# Nanobody substitutions against a nucleoside-diphosphate-sugar epimerase

The target is a nucleoside-diphosphate-sugar epimerase from *Salinibacter ruber*.

Target sequence: MRCSGELLAHTRFHYIYDITTHCLGFFTVYGPRQRPDLAIHKFARQLLTDQPITMYGDGTSSRDYTYVADIVDGIVLSLRRAKGLDDPEYEIINLGGSETTQLKDLISGIAEAMDIAPEIEQLPTQPGDVKRTYADISKARELLGYEPDTPIDEGLKKFADWVTAYYADRPVLEV

Starting nanobody, numbered sequentially along the chain: QVQLQESGGGLVQAGGSLRLSCAASGNTRGTKYMGWYRQAPGKEREFVAAIAWLGRTNYADSVKGRFTISRDNAKNTVYLQMNSLKPEDTAVYYCASGVQSYWGQGTQVTVSS

Computed backbone of the complex, before any changes:
Amino acid sequence: MRCSGELLAHTRFHYIYDITTHCLGFFTVYGPRQRPDLAIHKFARQLLTDQPITMYGDGTSSRDYTYVADIVDGIVLSLRRAKGLDDPEYEIINLGGSETTQLKDLISGIAEAMDIAPEIEQLPTQPGDVKRTYADISKARELLGYEPDTPIDEGLKKFADWVTAYYADRPVLEV
Amino acid sequence: QVQLQESGGGLVQAGGSLRLSCAASGNTRGTKYMGWYRQAPGKEREFVAAIAWLGRTNYADSVKGRFTISRDNAKNTVYLQMNSLKPEDTAVYYCASGVQSYWGQGTQVTVSS
Repeated sequence: MRCSGELLAHTRFHYIYDITTHCLGFFTVYGPRQRPDLAIHKFARQLLTDQPITMYGDGTSSRDYTYVADIVDGIVLSLRRAKGLDDPEYEIINLGGSETTQLKDLISGIAEAMDIAPEIEQLPTQPGDVKRTYADISKARELLGYEPDTPIDEGLKKFADWVTAYYADRPVLEV
Repeated sequence: QVQLQESGGGLVQAGGSLRLSCAASGNTRGTKYMGWYRQAPGKEREFVAAIAWLGRTNYADSVKGRFTISRDNAKNTVYLQMNSLKPEDTAVYYCASGVQSYWGQGTQVTVSS
């Protein structure tokens, strides 16, 4: 997703300074402290304020939604590998989840986790929307021993616990 | 717009119990997430408990294990069962909907030692 500028900067770092450099690629990360304008947090705010969830398209687009704890595990594994190497290396490593999730299933999943029945407002597909994004994490598994182990339904339950506590004593921003 | 009416407050000795009710009427849009807040004299209002339409609950740490929130969706009413009451629980208790979007008038709970 964020490749070209970051890649060029990290490549210069490795070859000029002879330092192990892991350029970590994230897809859609969710969990505690996720930005309020990002999809899962936005849907949660709409549910808490009893507003329709805006769904662009027919809900069949799929994305890799990765729970934040799995990303943190991958980052720690990356640091441990870099610290243990005799020779510096440059690697581009994707940290994603174990599966992709359709938008409609994501919406029903967060709504179920929060026990609030959603109202859906379907809108036309936005320009530039992709049907599916996919993270190939085979390099992360091979080099780091990375094994994401938070299924989407478990991650959404943890997010629901966080988001309801977060808004217990602060206002919910409308979208 | 929704109207919220609290009831069930009163004076109770420490260790006692009370059950608060919050009846929602009028436009019931925004009642899918309901909660209780309390305000003691000279203090800021604080969260007590909340319940989603399908029954998921959330509690402040200070009341976990002592208070139970529940709802009857047919009556559009939310309840707060307060057990093992302490003098520190003395406050005006407010019902809220839509995560602090609408408020009731409050009901006084006084816990004597």

All structures and outcomes here are computed, so every statement about binding is a prediction, not a measurement.

## G30F

What happens when the binder's Gly30, in CDR1, becomes an aromatic phenylalanine? The predicted effect is negative. Neither the starting design nor this variant docks convincingly, so contacts cannot explain the difference. The starting design remains the reference, the best so far.

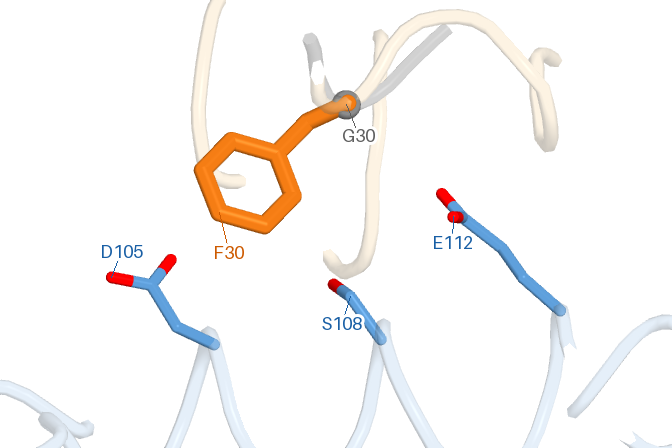
G30F near target Asp105, Ser108 and Glu112, with the old binder laid onto the new pose, the old side chain gray, the new one orange and target residues blue. Here and below, any dashes link polar atoms that lie close in one sampled model; the description keeps to bonds found in a majority of the models.

## G98Q

How does a polar glutamine fare in place of the binder's Gly98, in CDR3? This substitution has a negative predicted effect. With no reliable pose before or after, the cause is unclear, and glycine stays.

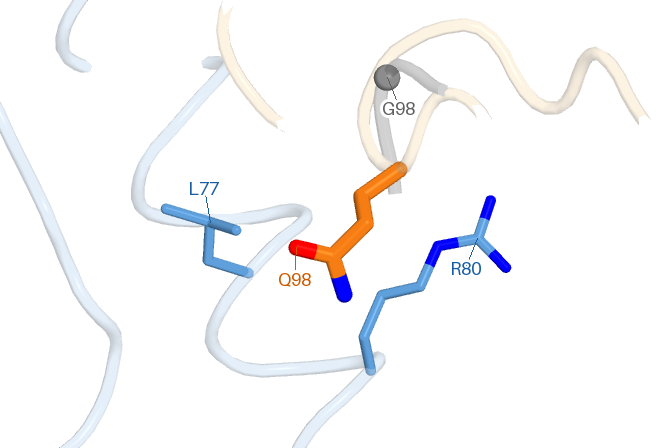
G98Q near target Leu77 and Arg80, with the old binder overlaid on the new pose.

## R56K

Can lysine stand in for the binder's Arg56, in CDR2? The prediction is negative. Lysine keeps the charge but offers fewer hydrogen-bond donors, though neither design is placed securely enough to show whether that matters. The reference keeps arginine.

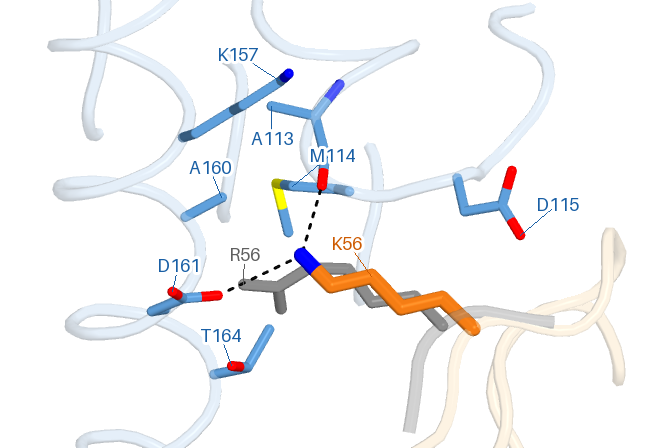
R56K with target Ala113, Met114, Asp115, Asp161 and Thr164.

## L54G

What comes of removing the side chain of the binder's Leu54, in CDR2? The predicted effect is strongly positive, and this variant becomes the reference.

The leucine design has no dependable pose. Now one emerges, with the backbone of Gly54 hydrogen-bonded to the backbone of Asp115 in a target loop. Glycine takes little room and adopts backbone angles that other residues resist, and either property could let the two loops meet.

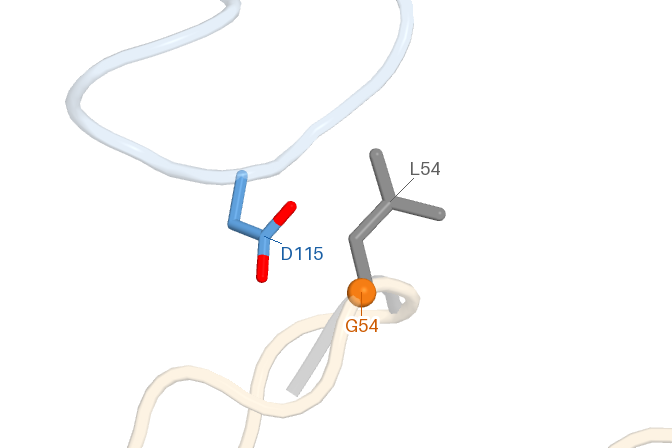
L54G with target Asp115.

## G54R

With the target's acidic Asp115 nearby, what about arginine at binder position 54? Here the predicted effect is strongly negative. Glycine's backbone bond to Asp115 gives way to an uncertain pose. Since both leucine and arginine leave the complex unsettled, space or backbone shape probably matters more than charge. Gly54 stays.

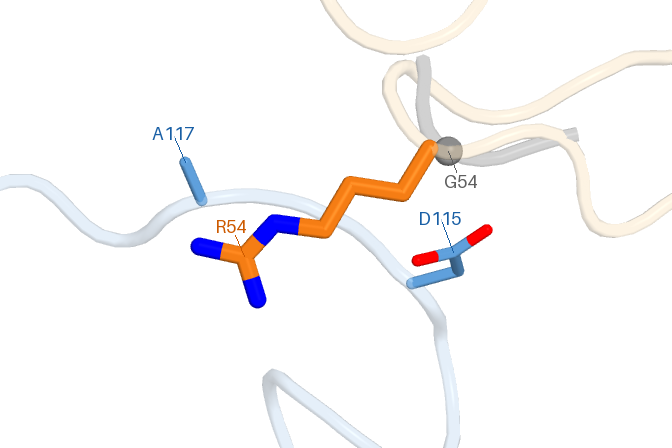
G54R with target Asp115 and Ala117.

## R56Y

Could tyrosine do the work of the binder's Arg56? The substitution has a large negative effect in the prediction, so it is dropped.

In the reference, Arg56 forms a salt bridge with the target's Asp161 and hydrogen-bonds to Thr164 and the backbone of Ala113. It also lies against target Met114, Asp115 and Ala160, while its own backbone bonds to Asp115. The tyrosine variant has no trustworthy pose. Given the earlier lysine result, this site seems to suit arginine's combination of reach, charge and hydrogen-bond donors.

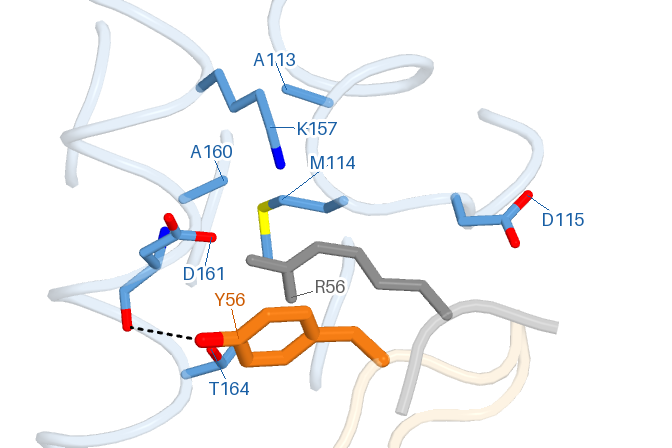
R56Y with target Ala113, Met114, Asp115, Ala160, Asp161 and Thr164.

## R29Y

What does tyrosine do in place of the binder's Arg29, in CDR1? Its predicted effect is strongly negative. Arg29 only grazes the target's Asp50 and Pro52, yet the variant no longer docks reliably. Such light contacts do not explain so large a loss, although a positive charge may help near the target's Asp50 and Glu119. The reference is unchanged.

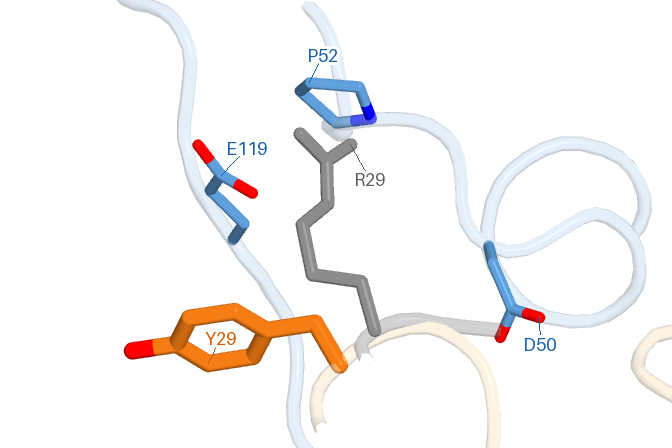
R29Y with target Asp50, Pro52 and Glu119.

## Y33F

Does the binder's Tyr33, in CDR1, tolerate phenylalanine? The prediction turns sharply negative, and tyrosine is retained. Tyr33 rests against the target's hydrophobic Leu48 and Ile116, whereas the Phe33 variant cannot be placed with confidence. Only the hydroxyl has gone, which suggests that it matters, but the ring's packing contacts do not reveal why.

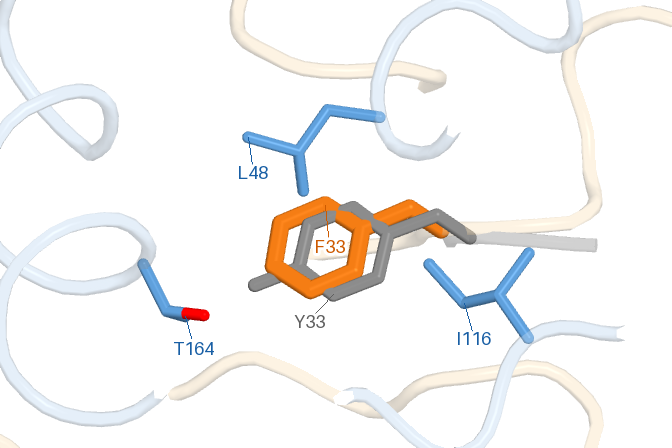
Y33F with target Leu48, Ile116 and Thr164.

## R29E

What if glutamate reverses the charge of the binder's Arg29? The predicted effect is markedly negative. Arginine's glancing contacts with target Asp50 and Pro52 are replaced by an unreliable pose. Repulsion from nearby acids may contribute, but neutral tyrosine also fares badly, so losing arginine is the likelier common cause. Arg29 stays.

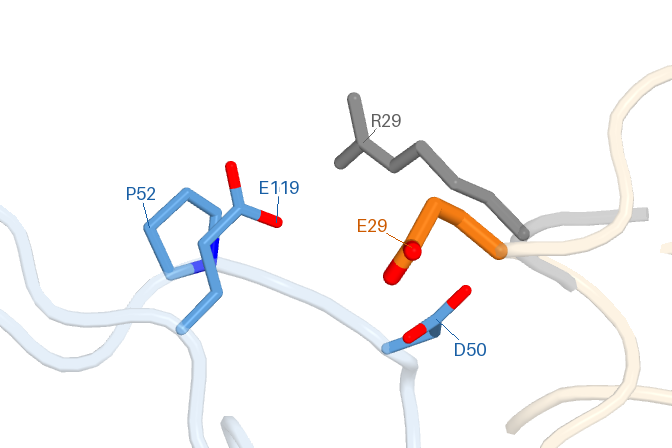
R29E near target Asp50, Pro52 and Glu119, with the variant laid onto the earlier design's pose.

## K32R

Is arginine interchangeable with the binder's Lys32, in CDR1? This exchange has a strongly negative predicted effect and is not kept.

Lys32 packs against the target's Asp50 and Ile116 and hydrogen-bonds to the backbone of Ala117, linking two target loops. With arginine, no convincing pose remains. The charge is the same, so the broader guanidinium tip may simply fit less well than lysine's compact amine.

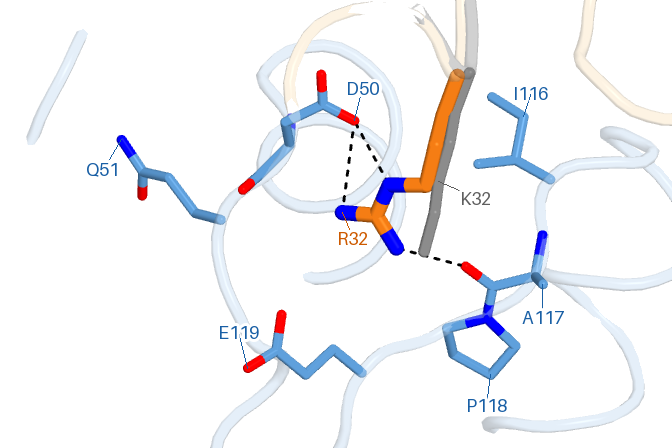
K32R with target Asp50, Ile116 and Ala117.

## G98S

How does serine fare in place of the binder's Gly98? The predicted effect is positive, making this the new reference.

Gly98 brushes the target's Leu48 and Thr49, while Ser98 makes no consistent target contact, so the contacts do not account for the gain. Serine might steady CDR3 without much added bulk. The larger glutamine fared worse than glycine, though in a design that still had Leu54.

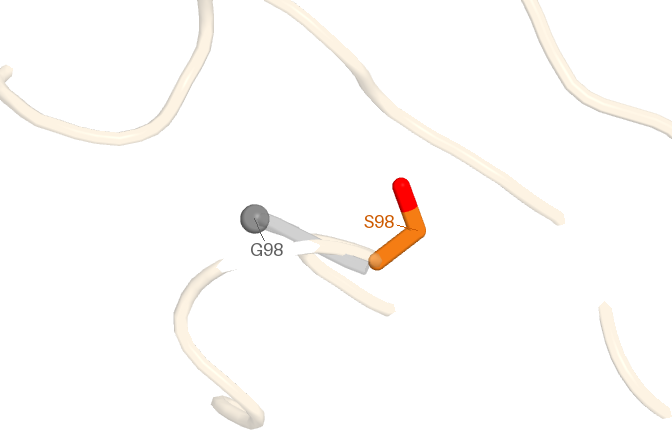
G98S with the old binder overlaid on the new pose and no target residue close enough to draw.

## A52S

What does a hydroxyl do on the binder's Ala52, in CDR2? Serine has a strongly negative predicted effect, so alanine stays. Ala52 sits against the target's Asp115, while the serine variant has no secure pose. This spot may be too snug for an extra atom, or may bury the hydroxyl without a partner.

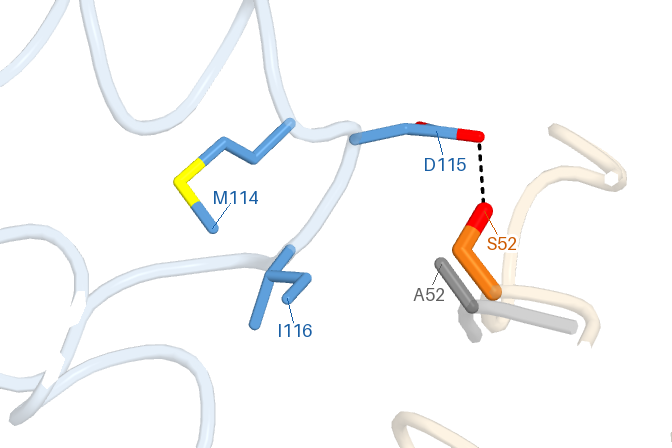
A52S with target Met114, Asp115 and Ile116.

## T31H

What follows when the binder's Thr31, in CDR1, becomes histidine? The effect is predicted to be positive, and His31 joins the reference.

Thr31 has no lasting target contact, and His31 only skims the target's Asp50. More changes around it. Binder Arg29 now packs against target Pro52, and binder Ser98 against target Thr49. Binder Lys32 gains a backbone hydrogen bond to Asp50 but loses its salt bridge to that residue, and binder Gly30 loses its backbone bond to Asp50. The benefit may therefore come from reseating the loops.

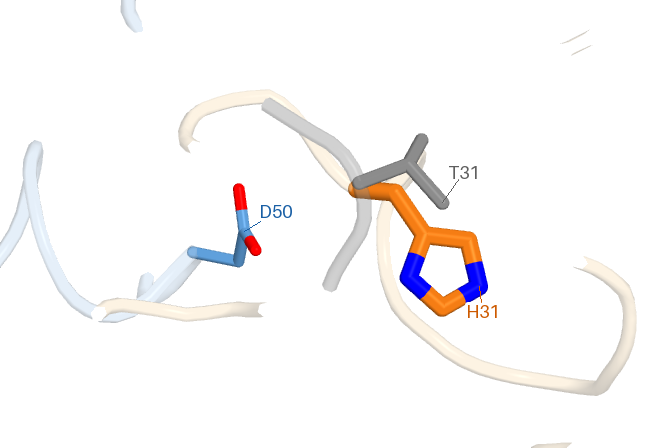
T31H with target Asp50.

## V99N

How does polar asparagine compare with the binder's hydrophobic Val99, in CDR3? The predicted effect is positive, and the variant becomes the reference.

Val99 lies against target Leu48 and Val172. Asn99 still packs against Leu48, adds a backbone-to-backbone hydrogen bond with it, and bonds through its side chain to the backbone of target Tyr167. Binder Gln100 now also bonds to that backbone and meets target Pro171, while binder Ser98 settles against target Asp50. These gains seem to outweigh the lost salt bridge between binder Arg29 and target Glu119.

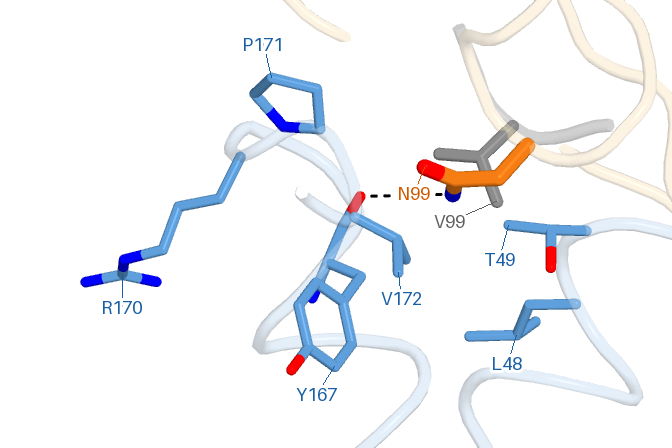
V99N with target Leu48, Tyr167, Pro171 and Val172.

## S98G

What if the binder's Ser98 returns to glycine? The predicted effect is essentially neutral, and the reference keeps serine.

Ser98 packs against target Thr49 and Asp50 and hydrogen-bonds to Asp50, whereas glycine only brushes these and Leu48. Binder Lys32 also stops packing against Asp50. However, binder Asn27 gains a hydrogen bond to Asp50, and binder Arg29 recovers its salt bridge with target Glu119, which may compensate. Serine's earlier advantage seems to depend on the surrounding sequence.

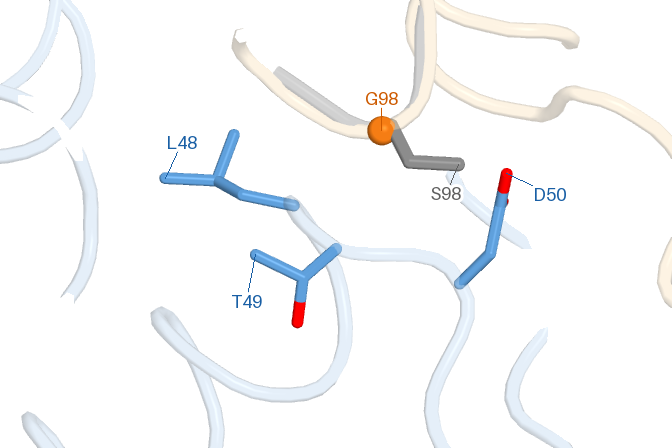
S98G with target Leu48, Thr49 and Asp50.

## What this target wants from a binder

The best design carries T31H, L54G, G98S and V99N. Its predicted binding is far better than the start's, and its interface is confidently modeled.

Final sequence: QVQLQESGGGLVQAGGSLRLSCAASGNTRGHKYMGWYRQAPGKEREFVAAIAWGGRTNYADSVKGRFTISRDNAKNTVYLQMNSLKPEDTAVYYCASSNQSYWGQGTQVTVSS

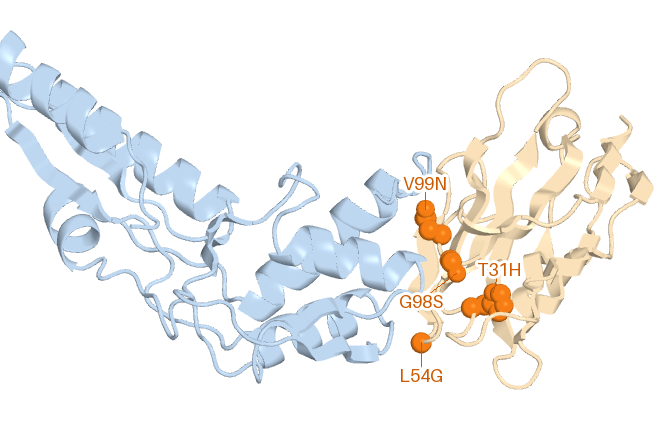
The final complex, with the target pale blue, the binder pale orange and side chains that differ from the start as orange spheres.

In CDR2, the predictions favor a close approach to target Asp115, with a small nonpolar Ala52, glycine at 54 and arginine at 56 reaching target Asp161 and Thr164. In CDR1, they favor Arg29, His31 and Lys32 around target Asp50, with Tyr33 against target Leu48 and Ile116. In CDR3, they favor a small residue at 98 and an amide at 99, which joins Gln100 in bonding to the target backbone around Tyr167. Framework residues Tyr37 and Phe47 also contact target Ala168, though neither was varied.

The predictions argue against bulk at binder position 54 and against tyrosine or glutamate at 29. Even the conservative substitutions K32R, Y33F and A52S carry large predicted penalties, so chemical similarity is a poor guide at those positions.